Interviewer: The target is a cupin type-2 domain-containing protein from Eubacteriales: MAKPILYDLKEHDYMEGKQNGRMQVIQASPNCTIQYCQIRQPHDVGPHSHDYEQIVFIPEGECVFWVDGVPYELDQGCFCVVPPGAVHYLEAKSNMYCVDFDIFYPKRDDRKETPRVRDRHHANWEPLEEAVAKE

The starting nanobody, numbered sequentially along its chain, is: QVQLQESGGGLVQAGGSLRLSCAASGSTDSITFMGWYRQAPGKEREFVAGIARTGRKFYADSVKGRFTISRDNDTVYLQMNSLKPEDTAVYYCAAYERTRTRIRTPYDYWGQGTQVTVSS

This is the structural model for those sequences.
């Protein structure tokens, strides 16, 4: 019986994007790639398209999400299913950032999974990986 | 209300150029985007190019490098160079306004369309 794969964003580093933002990439699923992004303005990455279907979820913040030129106003709780080939672009409106949670189908091969964070200097406890290894 | 008036379509030889224009009139202050869509016979309408109020430009992959979008006040221009027979379509100007009554889907305005025919 295959076991579930558990993931906690707080246990992983962020990769700096080409835009004014940062992201985490989750490649645990054999079928999908998941991406968790924090995006601020201004950023230089322009509109683009790809052959993947992309589900965009906005768990925090506000944005204008452009799909084939249409400027959709999204905020917390909104989903958008972007068909393959559609030109899209996320423009954050929030003072700090907009969170963009993405699911790509099928799995993207051009993104590597973001590594786990390890903090070796805790006053009160050992780093998580070292503690697990001792057990 | 916003009205869109298109011009510049016509018949042109492959490799040639055309310039489309779309003038917006009426209550244009809330317009956030103006752009061009096209529909060939038997095909769905597809996005071509457009420009946001901020000046950010959007291009479909099929026209990048050949078409140029620009704006002067409430008029948007589409310069179409290196035209191909597959660019033959009815070209529609569209404008989207900032949502005031629906916070997700913007209200849209459309022109009547202008025919572009590219012969080989």
């Amino acid at each position: 019986m295959a076991k579930p794969i558990l993931y906690d964003l707080k246990e992983h580093d962020y990769m700096e994007g080409k835009q004014n933002g940062r992201m985490q990439v989750i490649q645990a699923s054999p079928n999908c790639t998941i991406q968790y992004c924090q995006i601020r303005q201004p950023h230089d990455v322009g509109p683009h398209s790809h052959d993947y279907e992309q589900i965009v979820f906005i768990p925090e913040g506000e944005c204008v999400f452009w799909v084939d030129g249409v400027p959709y106003e999204l905020d917390q709780g909104c989903f958008c299913v972007v068909p393959p080939g559609a030109v899209h672009y996320l423009e954050a409106k929030s003072n700090m950032y907009c969170v963009d949670f993405d699911i790509f189908y099928p799995k993207r091969d051009d993104r590597k999974e973001t590594p786990r964070v390890r903090d070796r200097h805790h006053a009160n406890w050992e780093p998580l990986e070292e503690a697990v290894a001792k057990e | 209300q916003v009205q869109l008036q298109e011009s510049g379509g016509g018949l042109v030889q492959a490799g040639g150029s055309l310039r489309l224009s779309c003038a917006a009139s009426g209550s244009t202050d809330s317009i956030t985007f103006m752009g061009w869509y096209r529909q060939a016979p038997g095909k769905e309408r597809e996005f071509v190019a457009g420009i946001a109020r901020t000046g950010r430009k959007f291009y479909a992959d099929s026209v990048k490098g050949r078409f140029t979008i620009s704006r002067d006040n409430d008029t948007v221009y589409l310069q179409m160079n290196s035209l191909k027979p597959e660019d033959t379509a009815v070209y529609y100007c569209a404008a989207y306004e900032r949502t005031r009554t629906r916070i997700r889907t913007p209200y849209d305005y459309w022109g009547q369309g202008t025919q572009v025919t590219v012969s080989s």

Designer: Every structure and every effect on binding here is computed, not measured.

Interviewer: Do T99V and R104P weaken the predicted interaction?

Designer: Yes, greatly, and no reliable pose emerges. In the parent's CDR3, Thr99 only grazes target Glu73, but Arg104 forms a backbone hydrogen bond with Glu73 and a salt bridge with target Asp75. Proline has neither the backbone NH nor the charge, which may explain the loss.

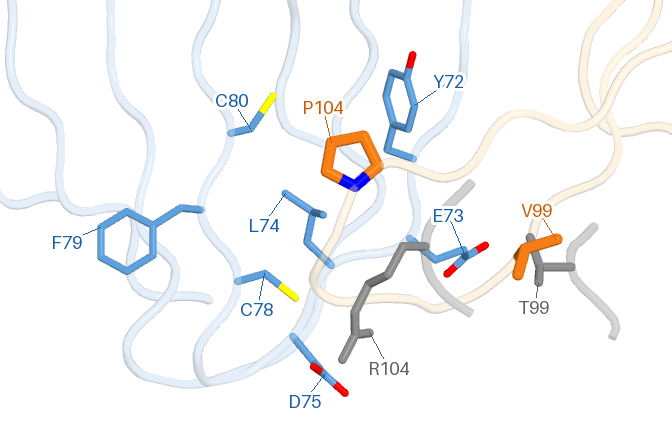
R104P and T99V overlaid on the parent's pose near target Glu73, Asp75 and Cys78, with old side chains gray, new ones orange and target residues blue. Only one of the repeated predictions is pictured each time, with dashes for its possible hydrogen bonds; the text goes by what most predictions agree on, which may be fewer bonds.

Interviewer: Pick the word for predicted binding with R56I and Y96I: stronger or weaker?

Designer: Much weaker, with no dependable pose. CDR2's Arg56 hydrogen-bonds to target Tyr89, and CDR3's Tyr96 rests on target Val70 and Pro71. Isoleucine offers neither a polar tip nor a flat ring, and either loss could matter.

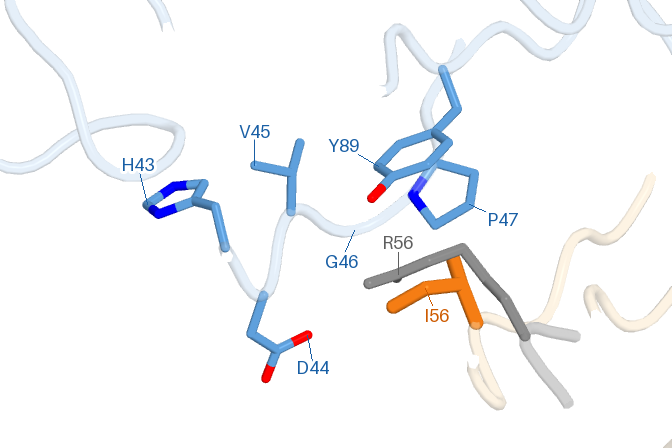
R56I beside target Pro47 and Tyr89.

Interviewer: Is the Y59F, Y96L variant a stronger or weaker binder than the parent?

Designer: Far weaker in the prediction, again without a trustworthy pose. CDR2's Tyr59 only brushes target Val87 and loses just a hydroxyl, so I suspect position 96, where leucine may not replace the ring against the target's Val70 and Pro71.

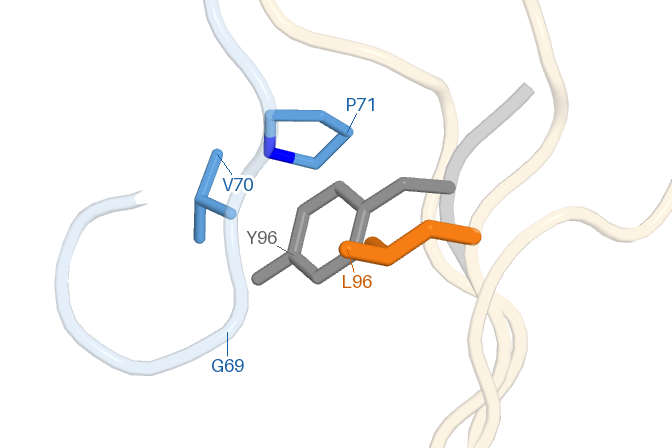
Y96L beside target Gly69, Val70 and Pro71.

Interviewer: Do R104Y and P106M weaken binding?

Designer: They are predicted to, severely, leaving the pose uncertain. Tyrosine cannot keep Arg104's salt bridge to target Asp75. Flexible methionine also replaces CDR3's rigid Pro106, which sits against target Val70, Pro71 and Tyr72, so the loop may lose its shape.

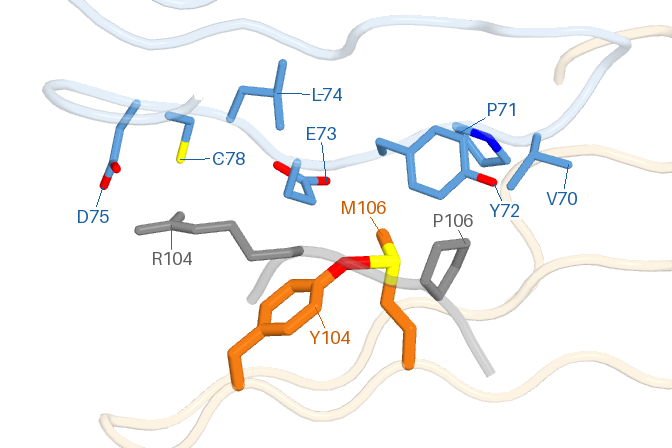
R104Y and P106M overlaid on the parent's pose near target Pro71, Glu73 and Asp75.

Interviewer: With A52L, T105G and P106F, is the nanobody a tighter or looser binder?

Designer: Tighter, as modelled, and this becomes the parent. In CDR2, Ala52 touches target Trp66, while leucine reaches Tyr89 too. Phe106 covers target Val64, Pro71 and Glu73, and position 105 shifts its faint contact from Tyr72 to Glu73. Binder Arg104 loses its backbone hydrogen bond, Tyr96 trades target Val70 for Trp66, and framework Tyr37 moves its hydrogen bond from the backbone of target Asp68 to Gly69. Larger nonpolar side chains plausibly cover this surface better, but no single mutation can take the credit.

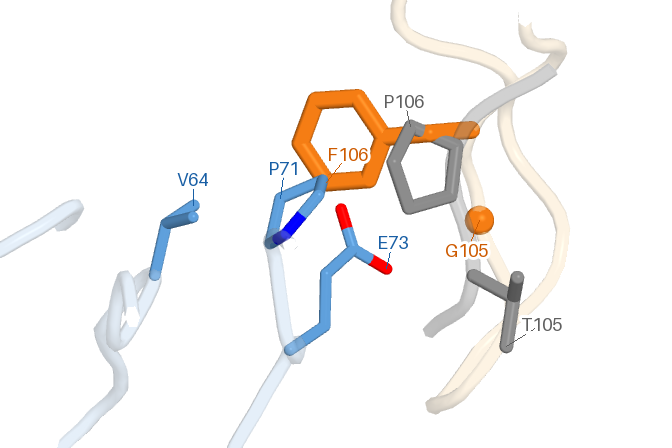
P106F and T105G near target Val64, Pro71 and Glu73, with the old binder overlaid on the new pose.

Interviewer: Do F58L and Y96E weaken the interaction?

Designer: Yes, the predicted loss is large, and no convincing pose remains. CDR2's Phe58 spans target Pro47, Trp66, Val87 and Tyr89, probably too broad a patch for leucine. Glutamate brings a charge where Tyr96 meets the target's largely nonpolar Trp66 and Pro71.

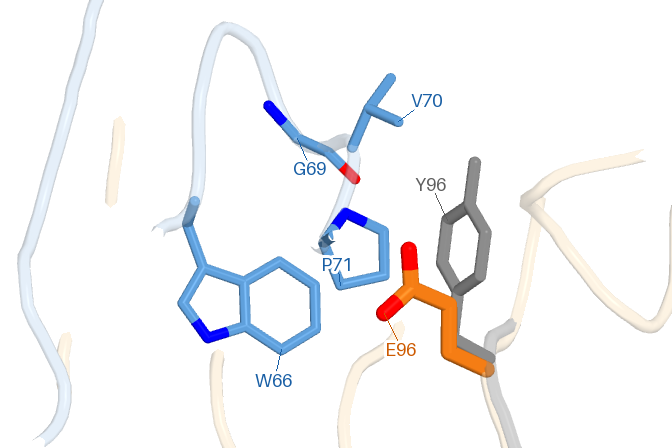
Y96E overlaid on the parent's pose near target Trp66, Val70 and Pro71.

Interviewer: And R56V with E97L: stronger or weaker?

Designer: Stronger by prediction, so both carry forward. Val56 keeps arginine's packing against target Pro47 and Tyr89 but gives up hydrogen bonds to Tyr89 and the His43 backbone, so those appear dispensable. CDR3 position 97 has no lasting target contact before or after, and binder Tyr96 leaves target Trp66. These contacts don't explain the gain.

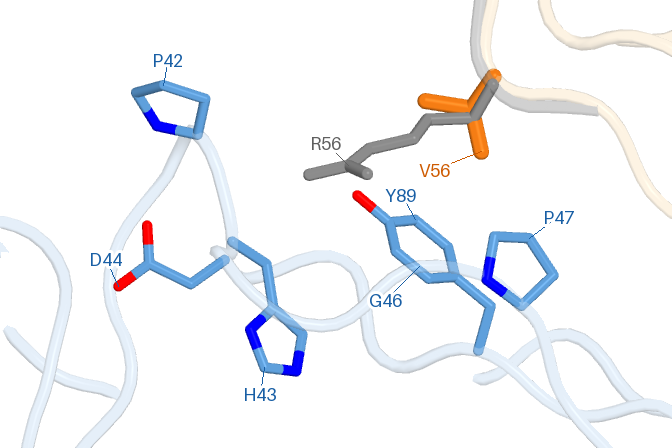
R56V beside target His43, Pro47 and Tyr89.

Interviewer: How does the T32R, F106Y variant compare with the parent?

Designer: It is predicted to bind more strongly and becomes the new parent. CDR1's Thr32 merely skims target Trp66, whereas arginine forms a salt bridge with Glu91. Tyr106 keeps phenylalanine's partners, and binder Tyr96 regains target Val70, though Tyr37 and Phe47 let go of target Gly69 and Arg104 leaves target Glu73. The new charge pair is a plausible cause, but it isn't tested alone.

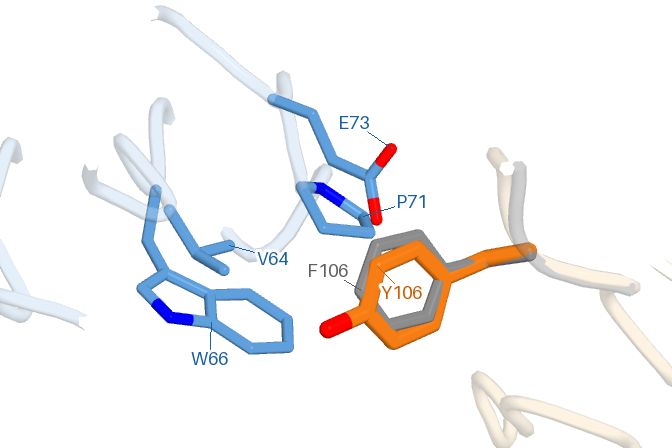
F106Y beside target Val64, Pro71 and Glu73.

Interviewer: Do F33I, L52I and R98N weaken binding?

Designer: Yes, sharply in the prediction, with no credible pose. CDR1's Phe33 lies on target Trp66 and Gly69, and Leu52 on Trp66 and Tyr89. Isoleucine branches close to the backbone and may fit around the tryptophan poorly. CDR3's Arg98 hardly reaches target Glu73, making it a less obvious cause.

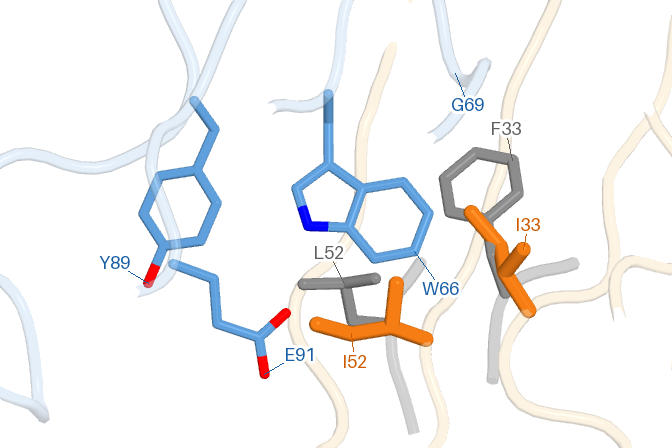
L52I and F33I around target Trp66, Gly69 and Tyr89.

Interviewer: Is the L52N, F58W, R98K variant tighter or looser?

Designer: Far looser, as computed, and its pose is unresolved. Asparagine puts a polar amide where Leu52 meets target Trp66 and Tyr89, while tryptophan may crowd the patch Phe58 occupies. Lysine keeps position 98's charge, so it seems the mildest change.

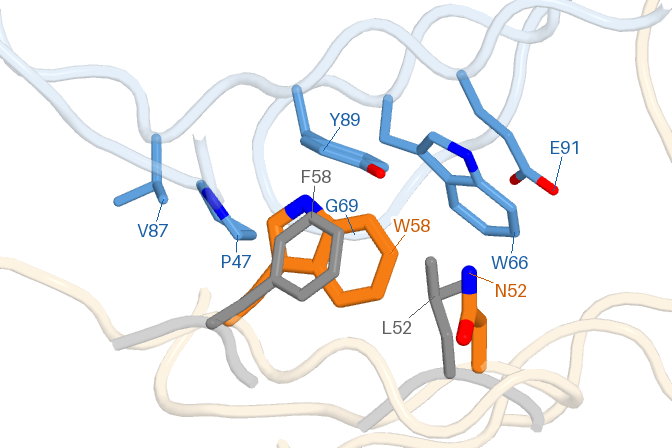
F58W and L52N near target Pro47, Trp66 and Tyr89.

Interviewer: Do F58M, Y96V and R100L weaken the interaction?

Designer: Yes, they are predicted to. Met58 keeps target Pro47, Trp66 and Tyr89 but misses Val87. Val96 holds target Pro71 and swaps Val70 for Trp66. CDR3 position 100 makes no stable contact either way, so losing the aromatic rings is the likelier cost.

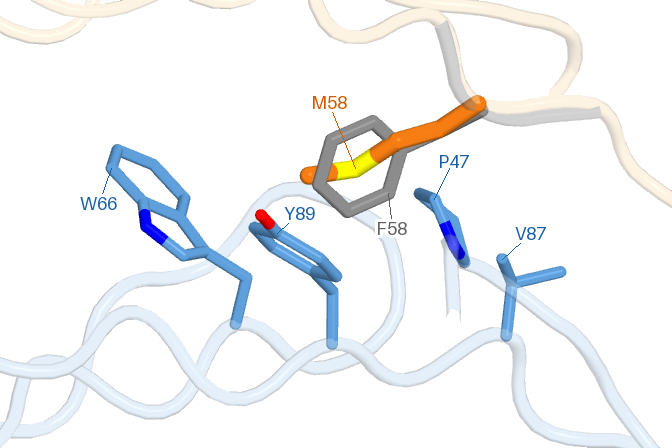
F58M beside target Pro47, Trp66, Val87 and Tyr89.

Interviewer: Stronger or weaker for F58Y with G105R?

Designer: Much weaker in the model, which finds no reliable pose. Tyrosine adds a hydroxyl to Phe58's mostly nonpolar surroundings. Gly105 only grazes target Glu73, but may permit a CDR3 bend that arginine resists. Either could be responsible.

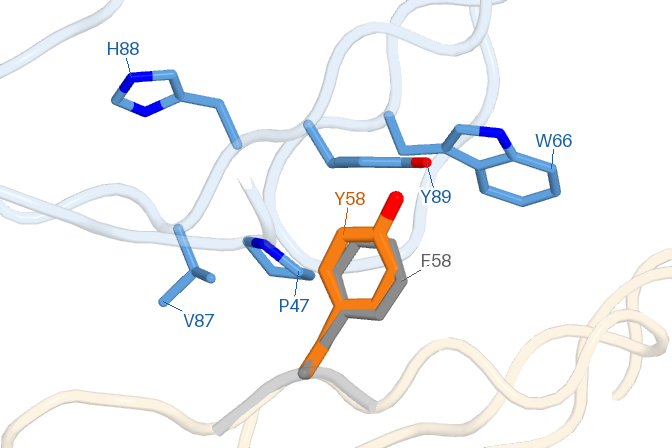
F58Y beside target Pro47, Trp66, Val87 and Tyr89.

Interviewer: Is the Y96F, R98K variant stronger or weaker than the parent?

Designer: Neither; it is predicted to be about on par, so the parent stays. Phe96 keeps tyrosine's contacts with target Val70 and Pro71, suggesting the ring matters more than the hydroxyl. Lys98 turns a marginal contact with target Glu73 into a salt bridge, with no net benefit for the pair.

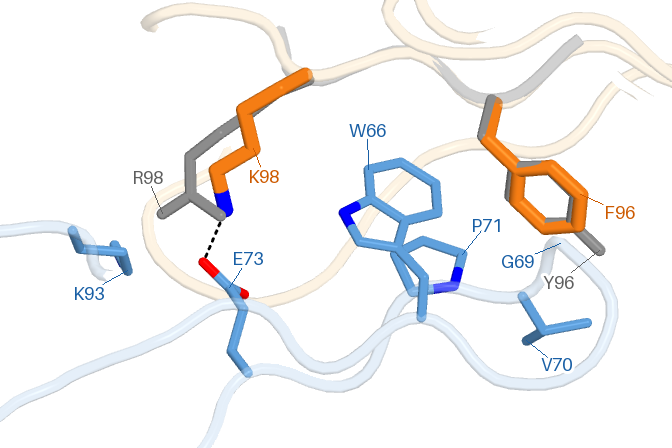
Y96F and R98K near target Val70, Pro71 and Glu73.

Interviewer: Do F33Y and Y96I weaken binding?

Designer: Yes, predicted binding falls a long way. Tyr33 keeps phenylalanine's contacts with target Trp66 and Gly69. Ile96 retains target Pro71 but loses Val70, and binder Tyr106 slips off target Val64. That points toward position 96, although the added hydroxyl at 33 could contribute.

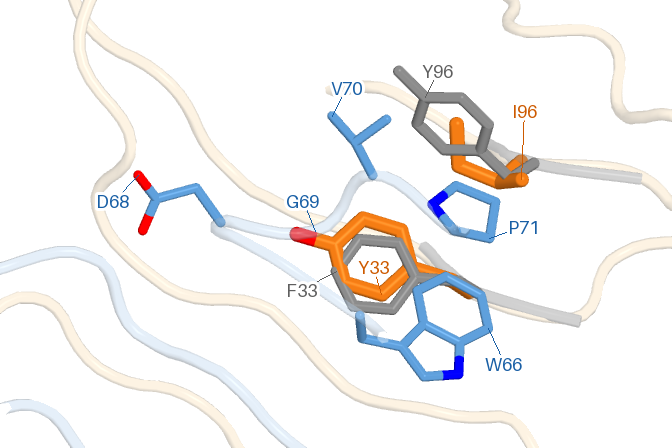
Y96I and F33Y near target Trp66, Gly69, Val70 and Pro71.

Interviewer: Tighter or looser with Y96H and R98Y?

Designer: Looser, by prediction. The smaller, more polar His96 keeps target Pro71 but not Val70, and Tyr98 loses arginine's slight touch on target Glu73. Binder Arg32 gains target Trp66, but Tyr106 loses target Val64 and Glu73. Tyr96 may therefore help seat Tyr106.

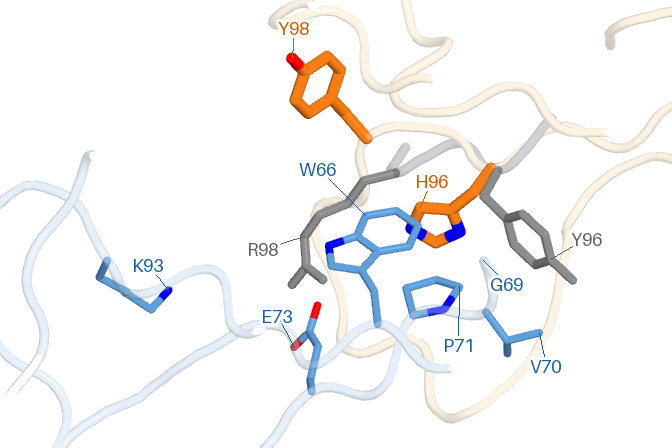
Y96H and R98Y near target Val70, Pro71 and Glu73.

Interviewer: Which design comes out best overall?

Designer: The one carrying T32R, A52L, R56V, E97L, T105G and F106Y, the last replacing the original proline. It is predicted to bind far better than the start, with moderate confidence in its interface: QVQLQESGGGLVQAGGSLRLSCAASGSTDSIRFMGWYRQAPGKEREFVAGILRTGVKFYADSVKGRFTISRDNDTVYLQMNSLKPEDTAVYYCAAYLRTRTRIRGYYDYWGQGTQVTVSS

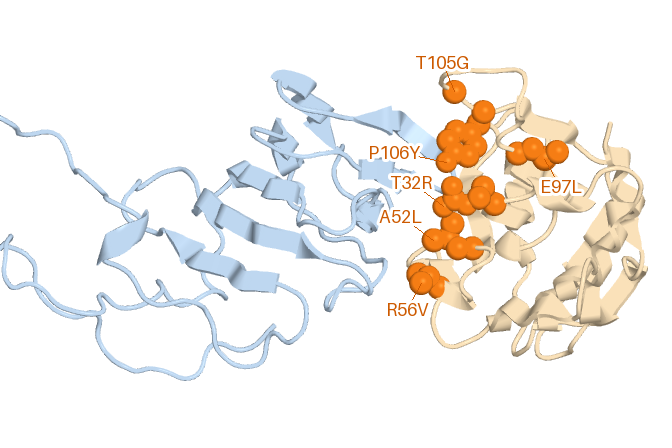
The final complex, with the target pale blue, the binder pale orange and side chains that differ from the start as orange spheres.

Interviewer: What does this target want from a binder?

Designer: The predictions favor nonpolar coverage of its strands and neighboring loops. Around target Trp66, Tyr89 and Pro47, that means binder Phe33, Leu52, Val56 and Phe58. Target Val70 and Pro71 suit tyrosine or phenylalanine at binder position 96, and Val64, Pro71 and Glu73 suit the same rings at 106, beside Gly105. Polar contacts complete the interface: binder Arg32 with target Glu91, Tyr37 with the Asp68 backbone, and Asp61 with Ser49, while framework Phe47 rests on target Asp68 and Val87.

The predictions disfavor aliphatic, acidic or histidine side chains at 96 and every replacement tried for Phe33, Leu52, Phe58 or Arg104. An added salt bridge doesn't guarantee a gain. Because mutations always come in groups, these preferences are inferences, best supported at 58 and 96.